Researcher: The target is 2-amino-4-hydroxy-6-hydroxymethyldihydropteridine diphosphokinase, a folate-pathway enzyme, from Actinomycetota.

Its sequence: MTARPVRVYLGLGSNLGDRLGHLTEAVARLARTPGLAVTRTSRVYETAPVGPPQPDYLNAVVEVITALDPKSVLELARRIEDEMGRERGERWGPRVIDIDVLLHGSARIDEPGLTVPHPRMHERAFVLVPLLELEADPVLPGGRSLGDVRLEAIGRSDVRLFAPALPIPPGATGSNARPRAGNDRRVGRARDTEGDRS

The starting binder, a 122-residue nanobody: EVQVVESGGGLVQPGGSLRLSCAASGFTSGPTIYLMGWYRQAPGNQHERVAIINQRGEAGYPDSVKGRFTISRDNAKNTGYLQMNSLKSEDTAVYYCATLVLDSGGRLLGYWGQGTQVTVSS

This is the structural model for those sequences.
Amino acid sequence: MTARPVRVYLGLGSNLGDRLGHLTEAVARLARTPGLAVTRTSRVYETAPVGPPQPDYLNAVVEVITALDPKSVLELARRIEDEMGRERGERWGPRVIDIDVLLHGSARIDEPGLTVPHPRMHERAFVLVPLLELEADPVLPGGRSLGDVRLEAIGRSDVRLFAPALPIPPGATGSNARPRAGNDRRVGRARDTEGDRS
Amino acid sequence: EVQVVESGGGLVQPGGSLRLSCAASGFTSGPTIYLMGWYRQAPGNQHERVAIINQRGEAGYPDSVKGRFTISRDNAKNTGYLQMNSLKSEDTAVYYCATLVLDSGGRLLGYWGQGTQVTVSS
């Protein structure tokens, strides 16, 4: 039976090369992916690294609507990561984009390679700051809420606003993005009236 | 320097209402409050978050106050509000406003007010 669409939040990160271009391309690829409807993006934030030296990250969060389960969404994210890495011309080189499943509706999953809500996101301002632009009261790991996270501690992080919200290409609503409950009923007229809302 | 000041507390009977205000000042330009939350603390207890609101006006509440409390904000005035209805004796606490502020350099800074007393008593 067709699953009911839910809101899914994906974390995007890049600290290599044209960081903003990589985030923008990742959104475009997500928008072209059948079964995902990109609806909103956060602004882009830059994080100064803590710990061992490494380049600064740009981070953003993308809201999608999908009936796909968390494992399927993760597999799509991993394919985009791999494709973008290969198009840079380095077969076994470093990834230019990270795409993480942060939240998938109300799902709680803890399997090898897939934990939702994403582990330790409640400790990471570079995740929380862009996420809170799109979801003011997220379910956090371990059943936590923002009541367990002090706002002033988030504000002491080295997260800075870098750029406006990532653009969503015109095709974001074109594939199968129309909001529809998991009803597989068929109409004989062939044309979808509103079931595939663009 | 940015300062956050709560007001509107007081004594009210059970079933009554109060409206708290949180005024943020000391900004040099533009709308700057990124996120605002209301917390409360009764004697001997830890702080409890009772409301949160983002810059887009989306709000969240714990079950203990959902349906009775409403957070809102006026970005032009850098002011937030907590409307508290159907008050109960267990709502008695000092209420604090906490904010994340986006400064002109794009940095997020956190501020915590001094608190305002709410007492629900016959």
């Amino acid at each position: 039976m067709t699953a009911r669409p839910v809101r899914v939040y994906l974390g995007l990160g890049s600290n290599l090369g044209d960081r903003l271009g990589h985030l923008t391309e990742a959104v475009a690829r997500l928008a072209r992916t059948p079964g995902l409807a990109v609806t909103r993006t956060s602004r882009v934030y830059e994080t100064a690294p803590v710990g061992p030296p490494q380049p600064d990250y740009l981070n953003a969060v993308v809201e999608v609507i999908t009936a796909l389960d968390p494992k399927s969404v993760l597999e799509l994210a991993r394919r985009i990561e791999d494709e973008m890495g290969r198009e840079r011309g380095e077969r076994w080189g470093p990834r230019v984009i990270d795409i993480d499943v942060l939240l998938h509706g109300s799902a709680r999953i803890d399997e090898p390679g897939l934990t939702v809500p994403h582990p330790r996101m409640h400790e990471r301002a570079f995740v929380l700051v862009p996420l809170l632009e799109l979801e003011a009261d997220p379910v956090l790991p371990g059943g936590r809420s923002l009541g367990d996270v002090r706002l002033e501690a988030i504000g002491r992080s080295d997260v800075r606003l870098f750029a406006p919200a990532l653009p969503i290409p015109p095709g974001a609503t074109g594939s199968n993005a129309r909001p529809r409950a998991g009803n597989d009923r068929r109409v004989g007229r062939a044309r979808d009236t509103e079931g595939d809302r663009s | 320097e940015v300062q956050v000041v709560e007001s509107g507390g007081g004594l009210v009977q059970p079933g009554g209402s109060l409206r708290l205000s949180c005024a943020a000042s000391g900004f040099t330009s533009g709308p700057t409050i990124y996120l605002m939350g209301w917390y409360r603390q009764a004697p001997g207890n830890q702080h409890e978050r009772v409301a949160i609101i983002n810059q887009r006006g989306e709000a969240g509440y714990p079950d203990s106050v959902k349906g009775r409390f409403t957070i809102s904000r006026d970005n032009a005035k850098n002011t937030g509000y907590l409307q508290m209805n159907s008050l109960k004796s267990e709502d008695t606490a000092v209420y604090y406003c906490a904010t994340l502020v986006l400064d002109s350099g794009g940095r997020l800074l956190g501020y915590w007010g001094q608190g305002t007393q709410v007492t629900v008593s016959s």

Where is the site?

Modeller: It spans the target's helical stretches around Val129 to Leu134 and Leu146 to Gly155, with neighbouring loops and strands. Nanobody numbering here is sequential, not an antibody scheme. All structures are computed, so every binding effect is a prediction rather than a measurement. Each step starts from the best design so far, the template.

Researcher: Does Y34W/I52F/L100I/L108D improve predicted affinity? Binder Tyr34 hydrogen-bonds to the backbone of target Val129 and Glu133. Binder Ile52 rests on target Leu146, Leu100 on Leu151 and Ile154, and Leu108 on Val129.

Modeller: No, predicted affinity drops sharply, and no reliable binding geometry emerges. Aspartate beside a valine may be costly, but the substitutions cannot be separated.

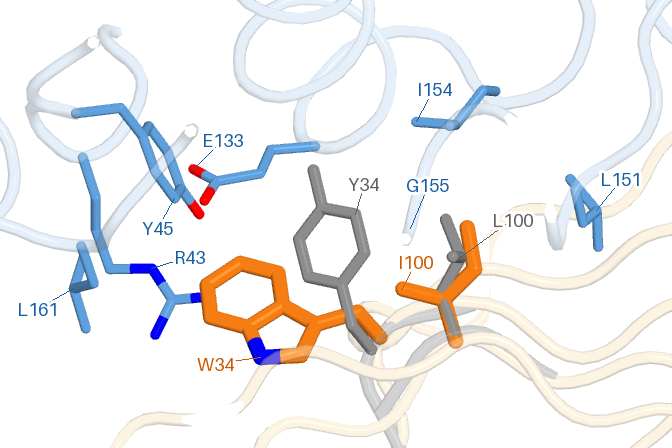
Y34W and L100I overlaid on the template's pose near target Glu133, Leu151 and Ile154, with old side chains gray, new ones orange and target residues blue. The close-ups each come from a single predicted structure, whose polar contacts are dashed; the discussion ignores those that don't recur across predictions.

Researcher: Could G60N give a tighter hold? Binder Gly60, in CDR2, only grazes target Asp137.

Modeller: No, the predicted hold is far looser, with no dependable placement. The position may need glycine's small size or backbone freedom.

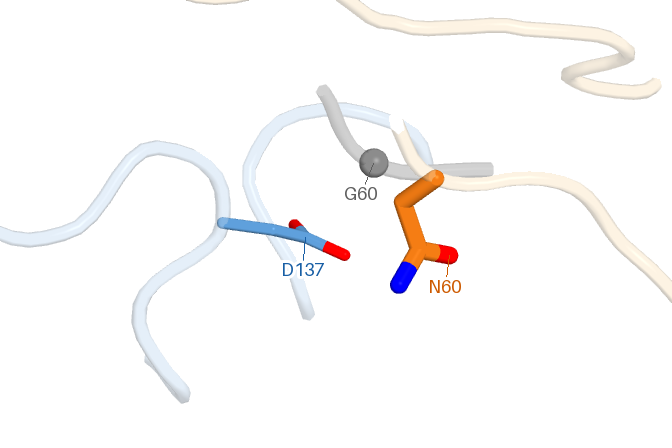
G60N beside target Asp137.

Researcher: What happens with R56W/E58M/L100V/L108Y? Binder Arg56 lies against the like-charged target Arg40, which forms a salt bridge with binder Glu58. The two CDR3 leucines cover target Leu151, Ile154 and Val129.

Modeller: Computed affinity falls steeply, and the complex becomes uncertain. Removing the salt bridge while reshaping the hydrophobic contacts could be responsible.

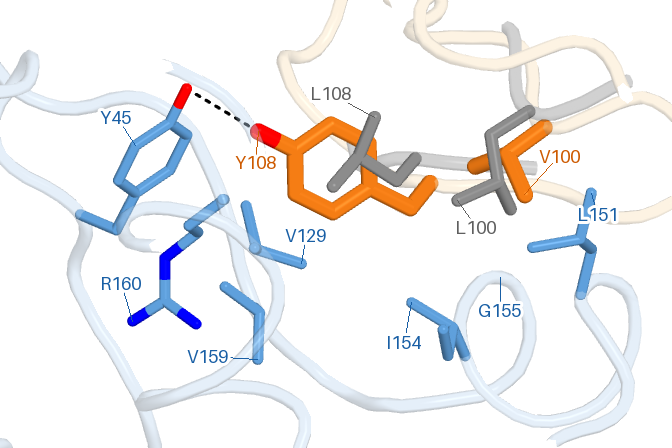
L108Y and L100V near target Tyr45, Val129 and Ile154.

Researcher: Does L35M/N54I/L100I/L108H retain, exceed or fall short of the template's binding? Besides those same leucines, it replaces binder Leu35, on target Leu151, and binder Asn54, which hydrogen-bonds to the backbone of target Leu132 and touches Ala136.

Modeller: It is predicted to fall far short, without a credible pose. Isoleucine cannot make asparagine's side-chain hydrogen bond, which may contribute.

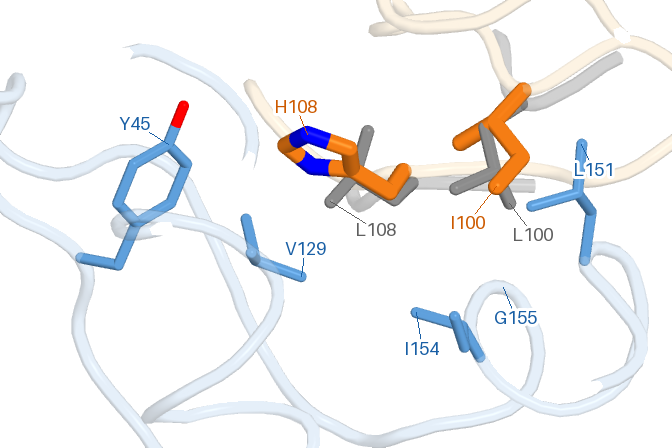
L108H and L100I overlaid on the template's pose near target Val129, Leu151 and Ile154.

Researcher: Imagine only Y34F, in CDR1, where the tyrosine both contacts and hydrogen-bonds to target Val129 and Glu133. How would affinity compare?

Modeller: Predicted affinity is higher, and this becomes the template. Phe34 keeps the packing without the hydrogen bonds. Perhaps those bonds do not repay the cost of stripping water from the hydroxyl.

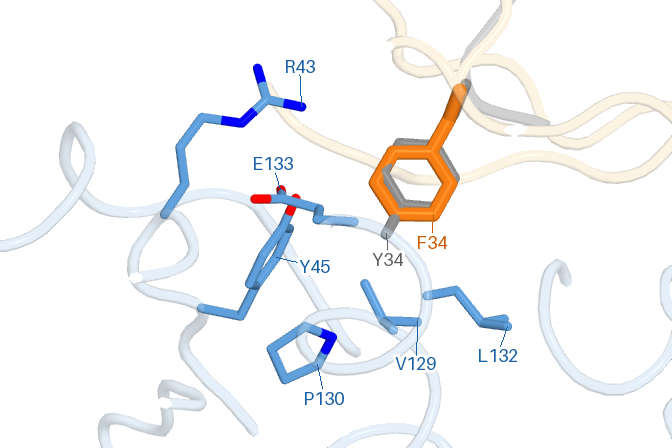
Y34F near target Val129, Leu132 and Glu133.

Researcher: Does L102I improve affinity? Binder Leu102, in CDR3, leans on target Leu161.

Modeller: No, modelled affinity is steady, so the template stays. Ile102 meets the same leucine, and binder Leu108 gains contact with target Tyr45. Either hydrophobic isomer seems adequate.

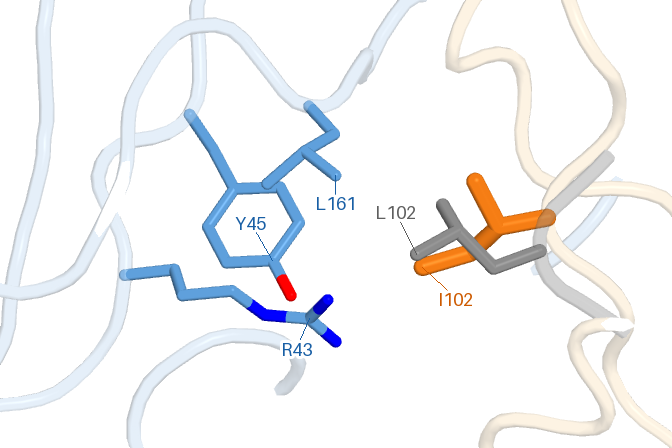
L102I near target Tyr45 and Leu161.

Researcher: Could Q55D/A59F/L100Y/G106Y tighten the hold? Binder Gln55 hydrogen-bonds to target Arg43, Ala59 brushes target Ala136, Leu100 touches target Ile154, and Gly106 pairs backbone to backbone with target Leu161.

Modeller: No, the expected hold is much looser, and the binder has no convincing position. The new aromatic rings may crowd the interface.

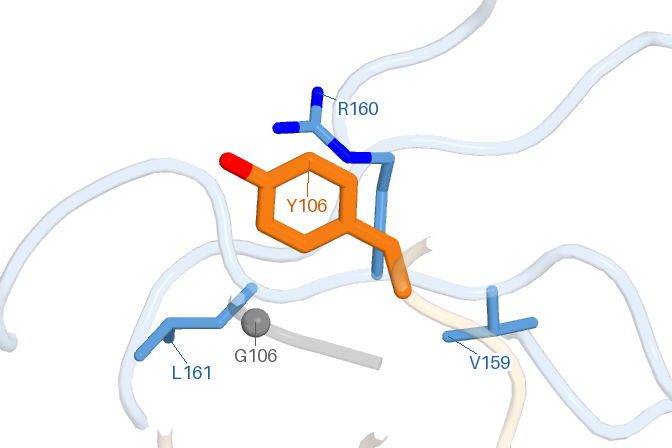
G106Y overlaid on the template's pose beside target Val159, Arg160 and Leu161.

Researcher: What happens with E58F/L102Q/G106P/L109Y? Binder Glu58 pairs with target Arg40, Leu102 and Gly106 meet target Leu161, and Leu109 skims target Gly155.

Modeller: Predicted affinity falls heavily, leaving no trustworthy contacts to inspect. Proline restricts the backbone and lacks an amide hydrogen, so disrupted pairing with target Leu161 is one possible cause.

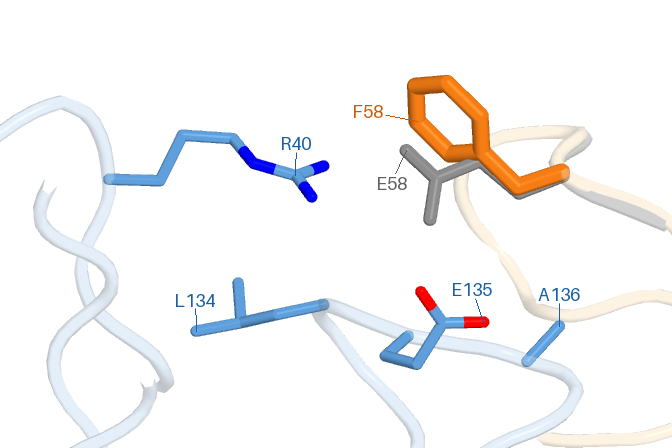
E58F overlaid on the template's pose near target Arg40 and Ala136.

Researcher: Does F34I/G60H/A98L/G110L match, exceed or trail the template? Binder Phe34 sits on target Val129 and Glu133. The others make light contact: Gly60 with target Asp137, Ala98 with target Leu151, and Gly110 with target Glu152 and Gly155.

Modeller: Its computed binding trails by far. The binder shifts, putting Ile34 on target Leu132, His60 on target Ala136 and Asp137, and Leu110 on target Leu151, while Ile52 leaves target Leu146. The new contacts apparently cannot replace the original fit.

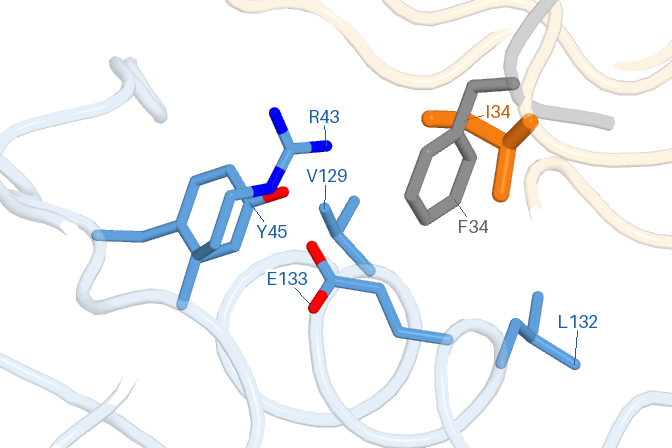
F34I near target Val129, Leu132 and Glu133.

Researcher: How would a T32E/Q55R/E58S/L108F version compare? Binder Thr32 has no stable contact, while Gln55, Glu58 and Leu108 engage target Arg43, Arg40 and Val129, respectively.

Modeller: It has higher predicted affinity and becomes the template. Glu32 forms a salt bridge with target Arg43, while Arg55 has no steady partner. Ser58 gives up the old salt bridge but hydrogen-bonds to the backbone of target Ala136. Phe108 spreads across target Tyr45, Val129 and Val159, and binder Leu35 moves from target Leu151 to Leu132. Broader hydrophobic coverage and the new charge pair plausibly help, though neither is isolated.

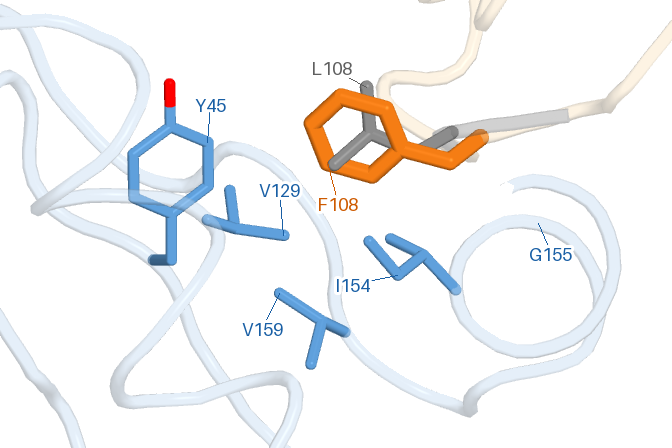
L108F among target Tyr45, Val129 and Val159.

Researcher: Does I52L/I53M/Y61F/G110D improve affinity? Binder Ile52 contacts target Ala136 and Leu146, while Ile53, Tyr61 and Gly110 graze target Ala136, Asp137 and Gly155, respectively.

Modeller: No, computed affinity is about level, and the template stays. Leu52 makes only light contacts, while Asp110 settles against target Leu151 and Glu152. A small loss and gain may cancel.

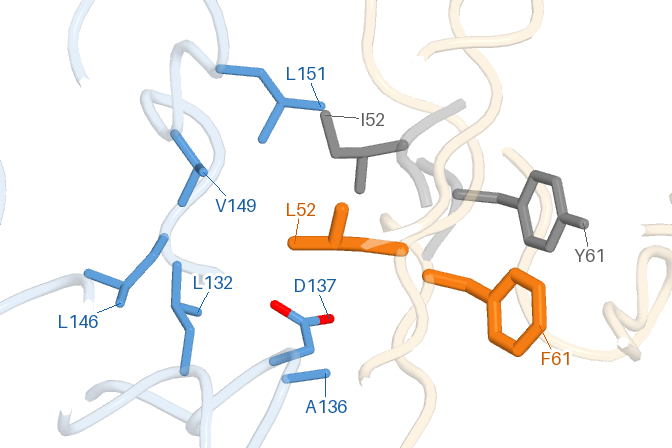
I52L and Y61F near target Ala136, Asp137 and Leu146.

Researcher: Could F34W/N54F/G60R/L100V give a tighter hold? Binder Phe34 covers target Val129 and Glu133, Asn54 bonds to the backbone of target Leu132 and Glu133, Gly60 brushes target Asp137, and Leu100 meets target Ile154.

Modeller: No, the modelled hold is far looser. Arg60 gains a salt bridge with target Asp137, but the binder shifts and loses the hydrogen bonds from positions 54 and 58. The larger side chains probably prevent close seating.

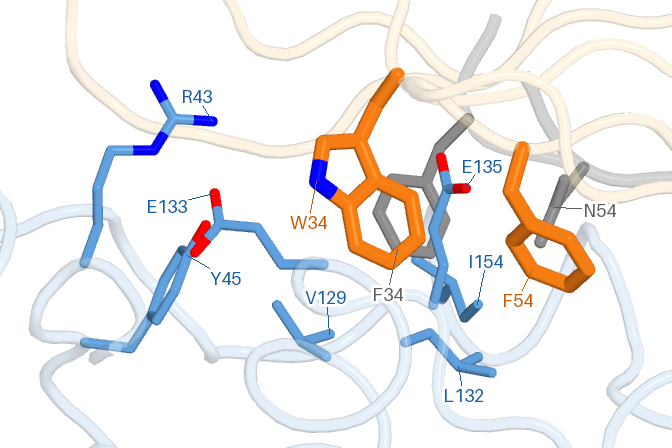
F34W and N54F near target Val129, Leu132 and Glu133.

Researcher: What happens with F34L/R56L/Y61A/F108K? Both binder phenylalanines rest on the patch around target Val129, Arg56 forms a salt bridge with target Glu133 near target Arg40, and Tyr61 skims target Asp137.

Modeller: Predicted affinity falls sharply. Leu34 makes only glancing contact, while Lys108 hydrogen-bonds to target Ser157 and Val159 but misses Tyr45. Those bonds seem a poor exchange for aromatic packing.

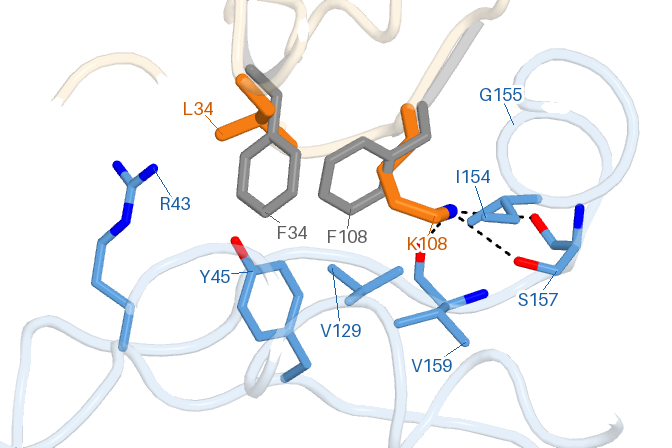
F108K and F34L near target Tyr45, Val129, Ser157 and Val159.

Researcher: Does P31S/R56L/A98W/G110V retain, exceed or fall short of the template's binding? Binder Pro31 has no stable contact, Arg56 lies by target Arg40 and Glu133, and Ala98 and Gly110 just reach target Leu151 and Gly155, respectively.

Modeller: It is predicted to exceed it and becomes the template. Trp98 lies against target Leu151 and Val110 against target Glu152, while Ser31 stays unengaged. Leu56 sheds both the salt bridge and the like-charge pairing. In the binder's framework, Tyr39 now hydrogen-bonds to target Glu152, and Arg49 trades its salt bridge with target Asp137 for bonds to the backbone of target Leu146 and Val149. Filling spare room along the helix may explain the gain, but no single substitution can claim it.

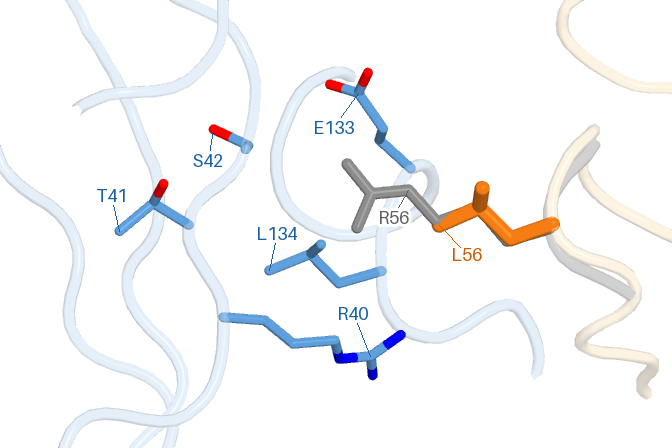
R56L near target Arg40 and Glu133.

Researcher: Imagine F34I alone, replacing the ring on target Val129 and Glu133. How would affinity compare?

Modeller: Expected affinity is much lower. Ile34 only brushes target Leu132, the binder shifts, and the framework's newly gained hydrogen bonds disappear. This suggests that the flat ring helps position the whole interface.

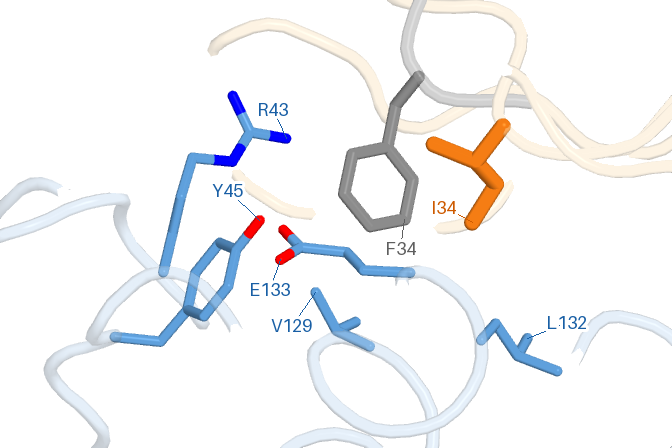
F34I near target Tyr45, Val129 and Leu132.

Researcher: Does F34Y/I52L/R55H/S58T improve affinity? Alongside that ring, it changes binder Ile52 on target Leu146, Arg55 near target Arg43, and Ser58, bonded to the backbone of target Ala136.

Modeller: No, predicted affinity drops greatly. Tyr34 hydrogen-bonds to target Val129 and Glu133, but the pose moves, Leu52 goes to target Leu151, and Thr58 lacks serine's bond. That fits the earlier preference for phenylalanine, although the other substitutions may contribute.

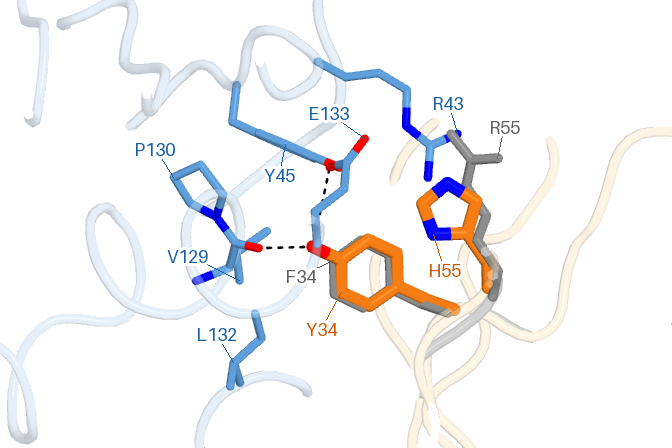
F34Y and R55H near target Arg43, Val129 and Glu133.

Researcher: Could S58F/G60S/L100W/L102R tighten the hold? Binder Ser58 and Gly60 face the target's Ala136 loop, while Leu100 and Leu102 touch target Ile154 and Leu161, respectively.

Modeller: No, the computed hold is far looser, with no reliable pose. Added bulk, a lost hydroxyl and a charge on a hydrophobic contact are all possible causes.

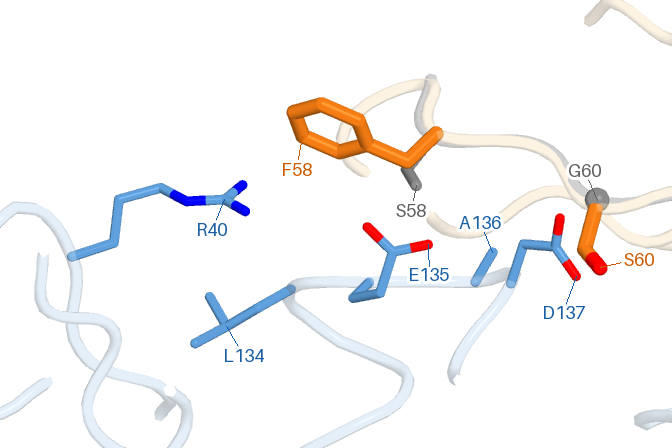
S58F and G60S overlaid on the template's pose near target Ala136 and Asp137.

Researcher: What happens with R55S? Binder Arg55 sits near the similarly positive target Arg43.

Modeller: Predicted affinity holds steady, so the template stays. Ser55 has no lasting contact, suggesting that any repulsion here matters little.

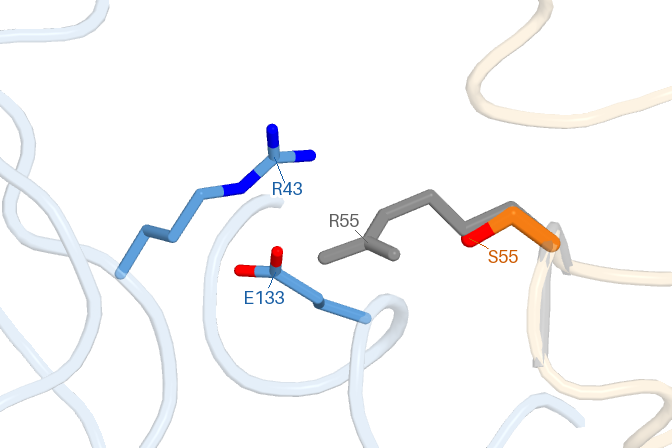
R55S near target Arg43 and Glu133.

Researcher: Which design is best overall?

Modeller: The one carrying Y34F, T32E/Q55R/E58S/L108F and P31S/R56L/A98W/G110V. Its predicted binding is far better than the starting binder's, and its interface is modelled with confidence.

Its sequence: EVQVVESGGGLVQPGGSLRLSCAASGFTSGSEIFLMGWYRQAPGNQHERVAIINRLGSAGYPDSVKGRFTISRDNAKNTGYLQMNSLKSEDTAVYYCWTLVLDSGGRFLVYWGQGTQVTVSS

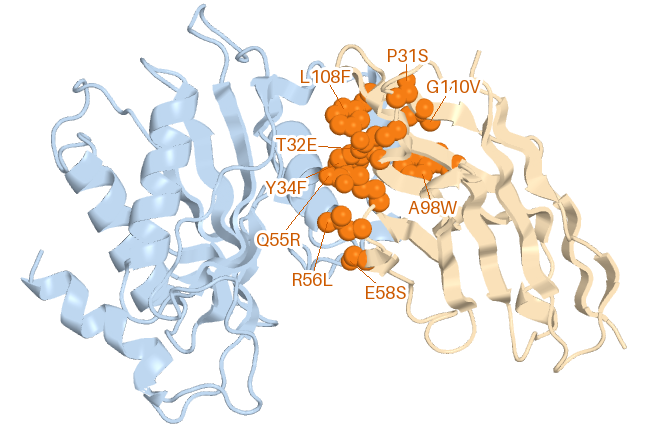
The final complex, with the target pale blue, the binder pale orange and side chains that differ from the start as orange spheres.

Researcher: What does this target want from a binder?

Modeller: The predictions favor a hydrophobic centre with well-fitted rings. Binder Phe34, on target Val129 and Glu133, has the clearest support, since it beats both tyrosine and isoleucine in single comparisons. Phe108 near target Tyr45, Trp98 on target Leu151 and Val110 on target Glu152 extend the packing, though each arrives within a group. Leu100 covers target Ile154, and either leucine or isoleucine at 102 suits target Leu161.

Around that centre, they favor hydrogen bonds to the target's backbone from binder Arg49, Asn54, Ser58 and Gly106, plus an acidic residue at 32 facing target Arg43. Binder position 55 tolerates arginine or serine.

They argue against losing Phe34 or enlarging Gly60. Every variant replacing Asn54, Leu100 or Gly106 also fares much worse, although always alongside other substitutions. Extra salt bridges and hydrogen bonds are not expected to rescue a design that disturbs the central packing.